# Substitutions in a minibinder against a Tardiphaga DUF4375 protein

The starting design is an 83-residue minibinder modelled against a DUF4375 domain-containing protein from Tardiphaga sp.

Target, possibly one domain of the full protein: MADIAKPGKDPADFDLSLPEDALALVEDFHGEWYNGGFSQLFANWDRTNIVLIPEALRIIGAPEAAPIVEAAIAEFPDDQDDWRDLASKAMLDPASPLGNKLWELNSPLGDLEDAIQQAAEAFELKLSEDEDL

Starting binder: GFRFNFLRFYFEHDGKSYLVDAVLEYPAGKEIADLSQEDRDKVKAHIVAVEDNAPLDPDDVLRYLLEVYENGEYEKLRSFRRR

Structure prediction before any mutation:
């Protein structure tokens, strides 16, 4: 499942007041990041969805991953609406300053991959139990 | 808009196989196999790294990648994290 070589799809709009949306966001985030790292994630996703990822991680029970995503977000200018052009250039030039920074952040997130998956599985089970009631 | 997907794969050139890192740039909204001919003409392959710095032609690489997708040979393509 996580080893997908097919091109991904754009994520849906997410509402983090809905627990199922927090889970879906984290799952979609992982798929995109697994395929091509932070630079691909930022090249393919709108800023509006990217900035929700840290809180979604906290909601589903993987708070230790949130600062790493926040560090990736901090590499982008907060006074620009469109990060896609910057991220795609970084993806095509990994030796650039932005490309290198995003590359370095992939390793610490990778170290947490199992913890994120365990948190997501536990959260999903909790949601299904509540639905039965 | 356009999507950018990382691909790692072996590419045959002059009788030798080279490990290639490339980025496929393509119109968003559909899978590559489902693109119209007009949209397929907009697809680009960007070579990011090549084993031994082999001087591969991006147009040849693109043609190969499109063939792989058309034939459904996804096992020939690797994601970033599969190392």
């Amino acid at each position: 499942m996580a080893d997908i070589a097919k091109p991904g799809k754009d994520p849906a709009d997410f509402d983090l007041s809905l627990p199922e949306d927090a889970l879906a966001l984290v799952e979609d985030f992982h798929g995109e990041w697994y395929n091509g790292g932070f630079s691909q994630l930022f090249a393919n996703w709108d800023r509006t969805n990217i900035v929700l990822i840290p809180e979604a991680l906290r909601i589903i029970g993987a708070p230790e991953a949130a600062p790493i995503v926040e560090a990736a977000i901090a590499e982008f200018p907060d006074d620009q609406d469109d990060w896609r052009d910057l991220a795609s250039k970084a993806m095509l030039d990994p030796a650039s300053p932005l490309g290198n920074k995003l590359w370095e952040l992939n390793s610490p997130l990778g170290d947490l991959e199992d913890a994120i998956q365990q948190a997501a599985e536990a959260f999903e089970l909790k949601l299904s139990e509540d639905e039965d009631l | 808009g356009f999507r950018f997907n990382f691909l790692r794969f072996y590419f045959e050139h002059d009788g030798k196989s080279y490990l290639v890192d490339a980025v496929l740039e393509y119109p968003a909204g559909k899978e590559i196999a489902d693109l119209s001919q007009e949209d397929r003409d907009k697809v680009k392959a960007h070579i990011v790294a090549v084993e031994d710095n082999a001087p591969l032609d991006p147009d040849d690489v693109l043609r190969y990648l499109l063939e792989v997708y058309e034939n459904g040979e996804y096992e020939k393509l690797r994601s970033f994290r599969r190392r």

The binder's first strand runs along the target, with Arg3 forming salt bridges to target Asp10 and Glu32. Binder Phe4, Val23 and His46 cover target Ser88, Met91 and Leu92, while the C-terminal loop lies against target Trp33 to Gly36. All structures are predicted, and every effect on binding is inferred from a model's assessment of the interface rather than measured.

Substitutions are always in the binder, and each variant is built on and compared with the current lead, initially the starting design.

## 1. Arg82Phe

Loop residue Arg82 forms a salt bridge with target Asp3. Predicted affinity is essentially unchanged by the substitution. Phe82 still rests against Asp3 but cannot pair with its charge, suggesting that the salt bridge contributes little.

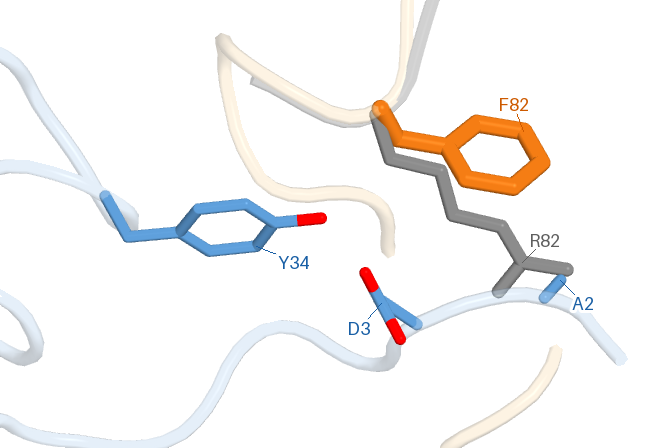
Arg82Phe near target Ala2, Asp3 and Tyr34, with the old side chain gray, the new one orange and target residues blue. The close-ups each come from a single predicted structure, whose polar contacts are dashed; the description keeps to bonds found in a majority of the models.

## 2. Phe2Leu, Arg3Tyr, Glu31Leu and Tyr74Phe

Besides Arg3's salt bridges, Phe2 grazes target Asn44 and Arg84, Glu31 grazes target Lys9, and Tyr74 contacts target Lys6. The predicted effect is neutral. Tyr3 hydrogen-bonds to target Glu32 and Leu31 meets target Lys6 and Pro7, possibly offsetting the lost salt bridges.

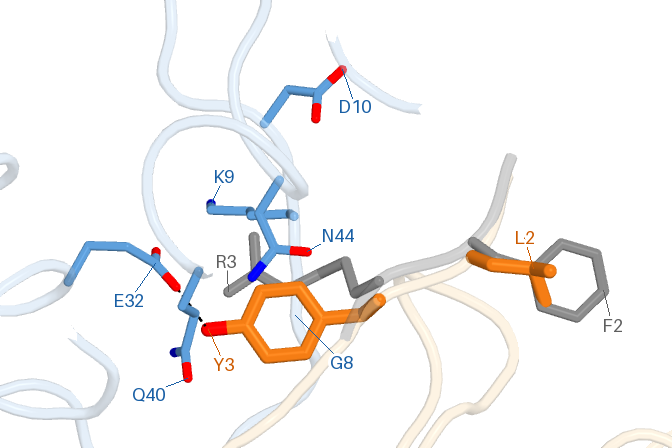
Arg3Tyr and Phe2Leu near target Asp10, Glu32 and Asn44.

## 3. Leu7His

Leu7, in the first strand, only brushes target Ala5. The substitution is predicted to strengthen binding, and this variant becomes the current lead. His7 itself makes just a marginal contact with target Asn35, but binder Phe80 gains contacts with target Trp33 and Tyr34, and binder Tyr74 with target Pro7. The benefit may be indirect, through the seating of the C-terminal loop.

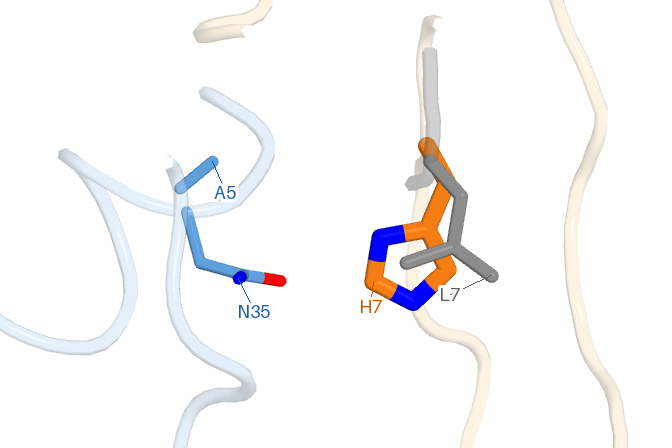
Leu7His near target Ala5 and Asn35.

## 4. Leu77Ile

Loop residue Leu77 makes a backbone hydrogen bond with target Ala5. The variant is predicted to bind about as well as the current lead. Ile77 has no lasting contact, but a backbone bond gained between binder Phe80 and target Asn35 may compensate.

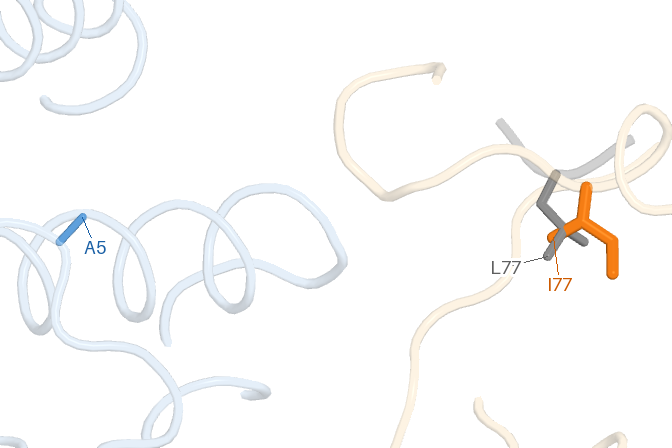
Leu77Ile near target Ala5.

## 5. Arg82Asp

In the current lead, Arg82 has no persistent partner on the target. Reversing its charge leaves predicted affinity about level. Asp82 hydrogen-bonds to target Tyr34, so this position can evidently add a polar contact without a clear predicted gain.

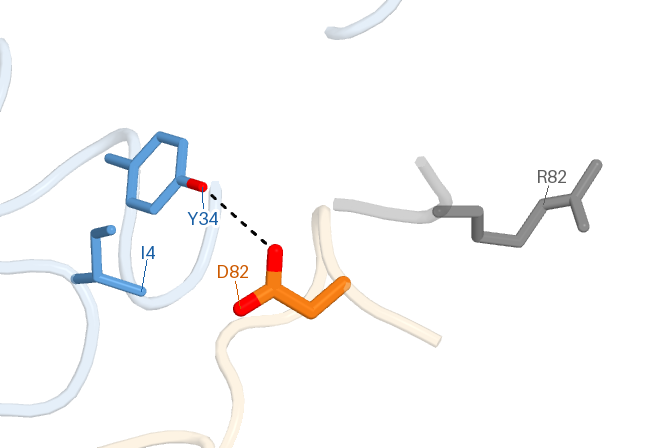
Arg82Asp near target Ile4 and Tyr34, with the old binder superposed on the new pose.

## 6. Phe2Lys, Phe4Ile, Tyr69Leu and Tyr74Glu

Phe4 lies against target Ala43, Ser88 and Met91, Phe2 is peripheral, and both tyrosines contact target Pro7. The variant is predicted to bind far worse. The pose shifts, bringing Ile4 to target Pro7 and Gln40 and binder Arg3 to target Ser88 and Met91. Losing the ring that occupied this patch is a plausible cause, although four aromatics are removed together.

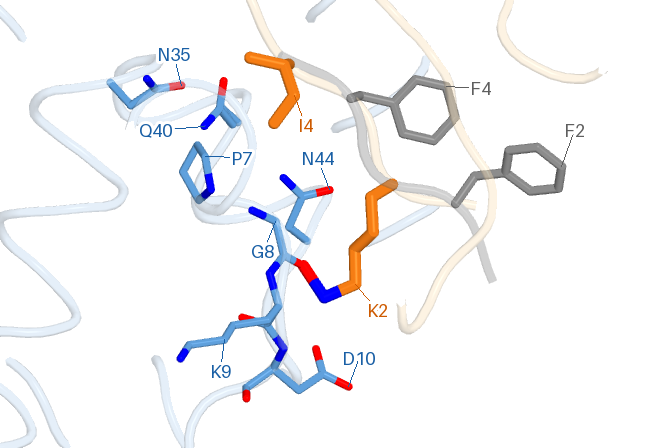
Phe4Ile and Phe2Lys near target Pro7, Gly8 and Gln40, with the old binder superposed on the new pose.

## 7. Gly29Glu, Tyr74Arg, Leu77Arg and Arg78Gln

These are all loop positions. The backbones of Gly29 and Leu77 bond to target Asp10 and Ala5 respectively, Tyr74 touches target Pro7, and Arg78 skims target Asp3 and Ala5. The predicted effect is negative. Of the new residues, only Arg77 reaches the target, lightly at Asn35. Shedding several peripheral contacts at once may account for the decline.

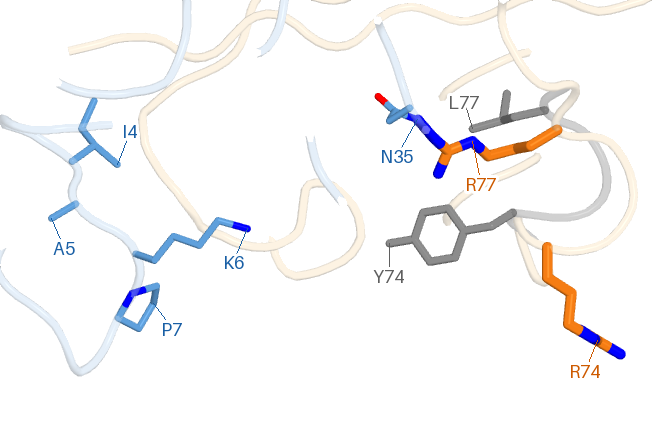
Tyr74Arg and Leu77Arg near target Ala5, Pro7 and Asn35.

## 8. Val23Lys

Val23, in the second strand, sits against target Met91 and Leu92. Predicted affinity decreases. Lys23 keeps the Met91 contact but loses Leu92, and its charged tip probably suits this hydrophobic surface poorly.

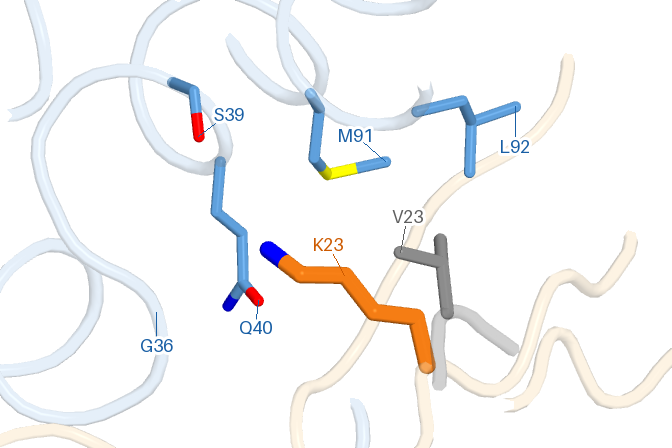
Val23Lys near target Gln40, Met91 and Leu92.

## 9. Val23Ser

The valine covering target Met91 and Leu92 now becomes small and polar. This substitution is disfavored by the calculation. Ser23 scarcely reaches Met91 and loses Leu92. Together with the lysine result, this suggests that the position needs nonpolar bulk across both residues.

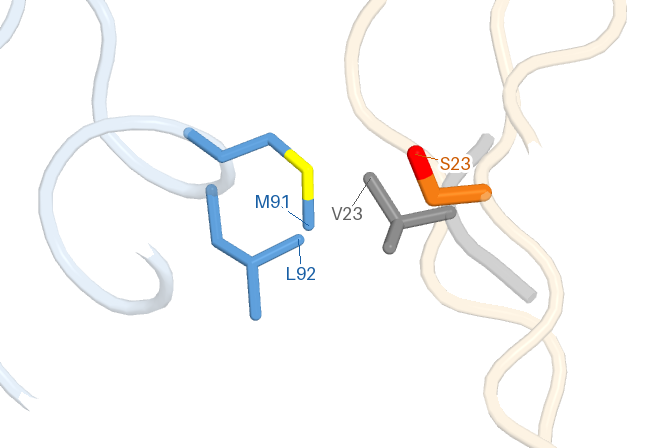
Val23Ser near target Met91 and Leu92.

## 10. Tyr74Met

The Tyr74 side chain rests on target Pro7. No appreciable change in binding is predicted. Met74 preserves that contact, so a flexible nonpolar chain appears to serve as well as the ring.

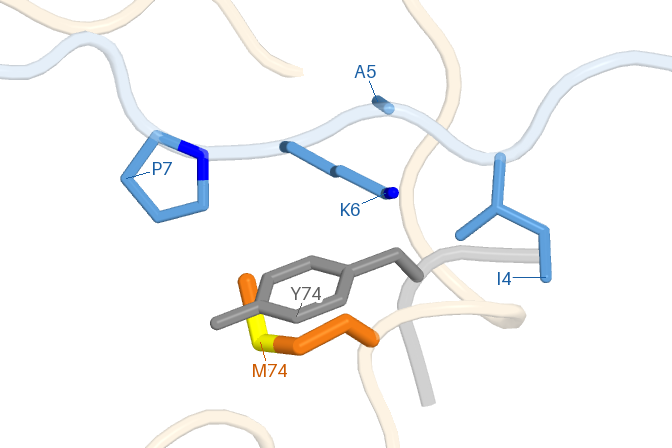
Tyr74Met near target Lys6 and Pro7.

## 11. Asn5Gln, Val48Ala, Leu77Phe and Ser79Glu

Asn5 lightly contacts target residues including Asn35 and Gln40, while Val48, in the third strand, meets target Pro94. Leu77 bonds to the target Ala5 backbone, and Ser79 brushes target Tyr34. The combination is strongly disfavored by the calculation. The model cannot place the binder reliably, so there are no contacts to explain the result or implicate one substitution.

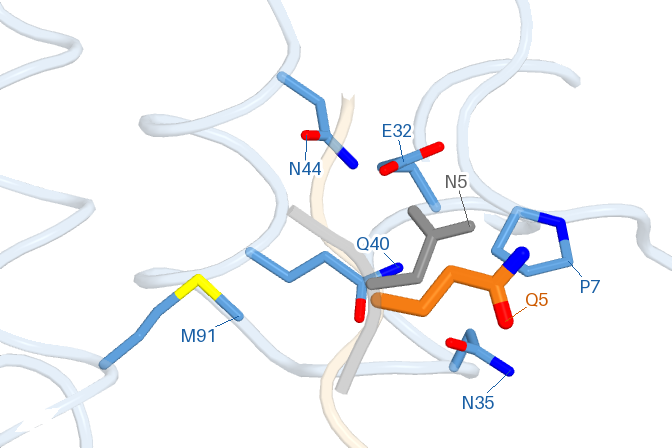
Asn5Gln with target residues including Asn35, Gln40 and Asn44.

## 12. Phe2Tyr, Asn5Arg, Val48Leu and Arg82Asp

Phe2 and Asn5 make only glancing contacts, Val48 touches target Pro94, and Arg82 is unengaged. The variant is predicted to bind better and becomes the current lead, carrying all four substitutions forward.

The pose shifts. Asp82 lies against target Tyr34 and hydrogen-bonds to it, Leu48 approaches target Met91 and Leu92, and the binder Phe6 backbone gains a bond to target Asn35. Arg5 remains marginal and Tyr2 has no stable contact. Since Arg82Asp alone was neutral, the gain probably requires at least one of the other substitutions.

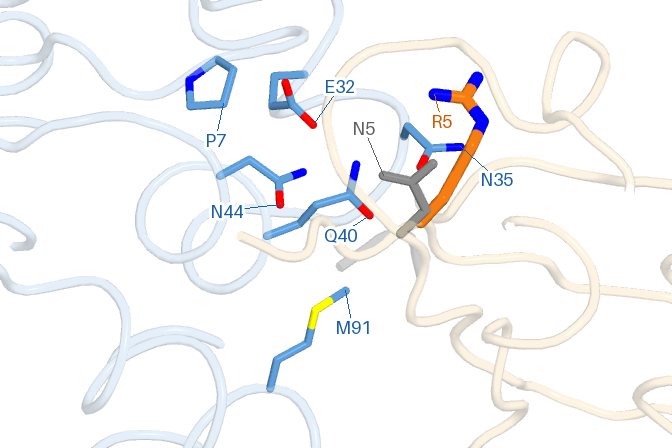
Asn5Arg near target Asn35, Gln40 and Asn44.

## 13. Leu48Ala

Leu48 makes light contact with target Met91 and Leu92. Shortening it is predicted to weaken binding. Ala48 no longer reaches the target, which suggests that even loose coverage of this hydrophobic patch is useful.

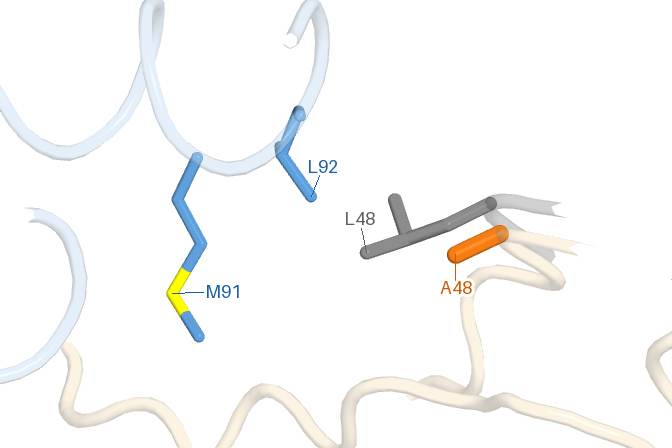
Leu48Ala near target Met91 and Leu92.

## 14. Phe4Lys

Phe4 contacts target Ala43, Ser88 and Met91, and its backbone bonds to target Asn44. The predicted effect is negative. Lys4 retains the backbone bond and the Met91 contact and adds a hydrogen bond to Ser88, but loses Ala43. The extra polar bond apparently cannot replace a broad nonpolar ring.

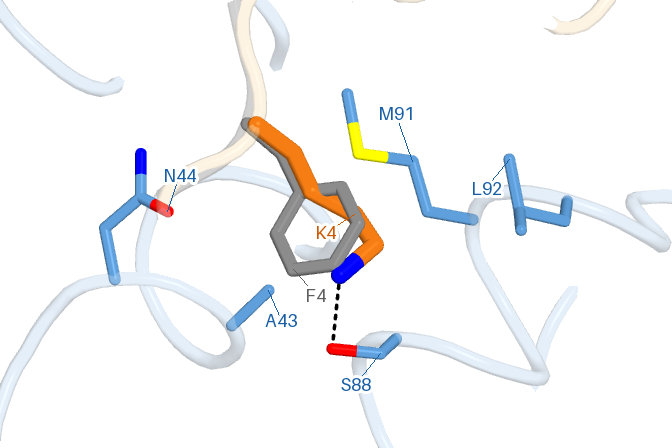
Phe4Lys near target Ala43, Asn44, Ser88 and Met91.

## 15. Ser79Tyr

In the current lead, Ser79 nestles against target Tyr34 and Asn35, hydrogen-bonding to the latter. Predicted affinity decreases. Tyr79 touches both residues, but Asn35 loses its bonds to this position and to the binder Phe6 backbone. The bulky ring probably disturbs a closely spaced polar network.

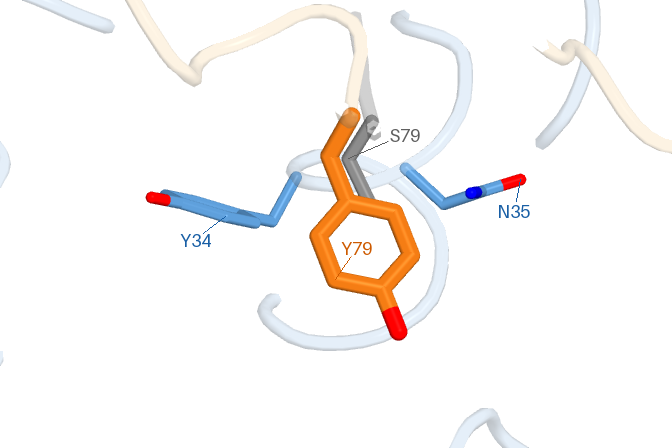
Ser79Tyr near target Tyr34 and Asn35.

## 16. Arg3Lys, Phe6Tyr, Lys30Leu and Asp82Glu

Arg3 bonds to the target Asn44 backbone but lies near the like-charged target Arg84. Phe6 covers target Gly36, Lys30 is unengaged, and Asp82 bonds to target Tyr34. The calculation shows no clear preference for this variant or the current lead. Lys3 forms a salt bridge with target Asp10, Tyr6 keeps the phenylalanine's contacts, and Glu82 loses the Tyr34 bond. These changes may offset one another.

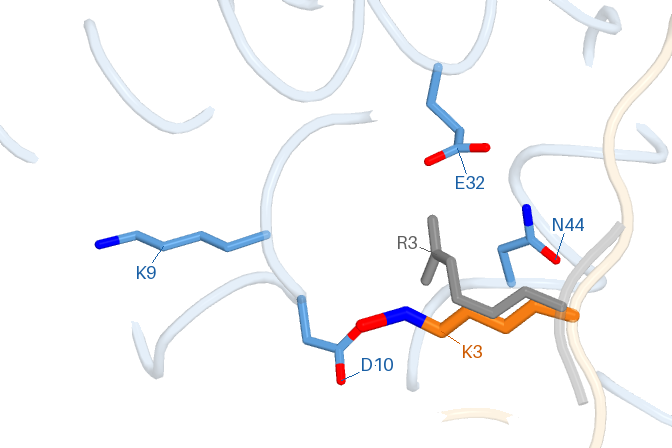
Arg3Lys near target Lys9, Asp10, Glu32 and Asn44.

## 17. Leu48Met

Leu48 sits at the edge of target Met91 and Leu92. With methionine, predicted binding is about the same. Met48 settles against target Leu92 and Pro94, so either medium-sized nonpolar chain seems adequate.

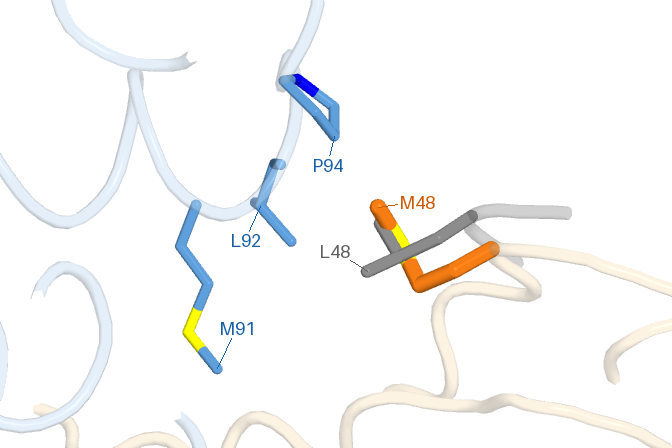
Leu48Met near target Met91, Leu92 and Pro94.

## 18. Phe4Thr, Ala28Phe, Gly29Glu and Leu48Trp

Phe4 and Leu48 both border target Met91, whereas loop residues Ala28 and Gly29 make no sustained contact. These substitutions are predicted to weaken binding greatly. Thr4 loses target Ala43 and Ser88, Trp48 reaches target Pro94 and Trp103, and binder Val23 loses target Leu92. Disruption of the hydrophobic cluster is a likely cause, though no single substitution can be assigned the loss.

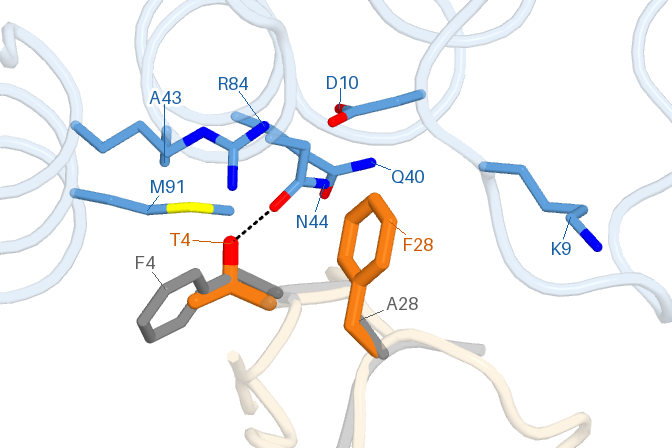
Phe4Thr and Ala28Phe with target residues including Lys9, Ala43, Asn44 and Met91.

## What the predictions favor

The best design overall is variant 12, which carries Phe2Tyr, Asn5Arg, Leu7His, Val48Leu and Arg82Asp. Its interface is modelled with confidence, and it is predicted to bind better than the starting design.

Final binder: GYRFRFHRFYFEHDGKSYLVDAVLEYPAGKEIADLSQEDRDKVKAHILAVEDNAPLDPDDVLRYLLEVYENGEYEKLRSFRDR

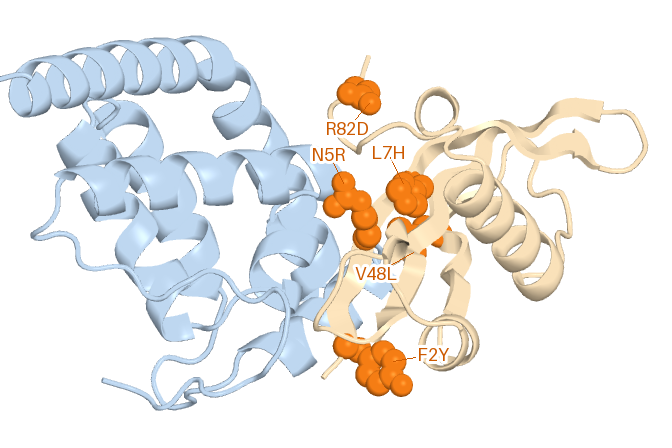
The final complex, with the target pale blue, the binder pale orange and side chains that differ from the start as orange spheres.

The predictions favor nonpolar coverage of target Met91 and Leu92. This means an aromatic ring at binder position 4, a hydrophobic side chain such as valine at 23, and leucine or methionine at 48, with binder His46 also contacting target Leu92.

They also favor a close fit along target Trp33 to Gly36. The backbones of binder Phe6, Phe80 and Arg81 hydrogen-bond to this stretch, and the Phe80 ring reaches target Trp103 and Asn106. A small polar residue suits binder position 79, and histidine is preferred to leucine at 7. Binder position 82 is permissive, as is 74 toward methionine.

The changes to avoid are lysine or other nonaromatic replacements at binder position 4, charged or small polar residues at 23, truncation to alanine at 48, and a bulky ring at 79.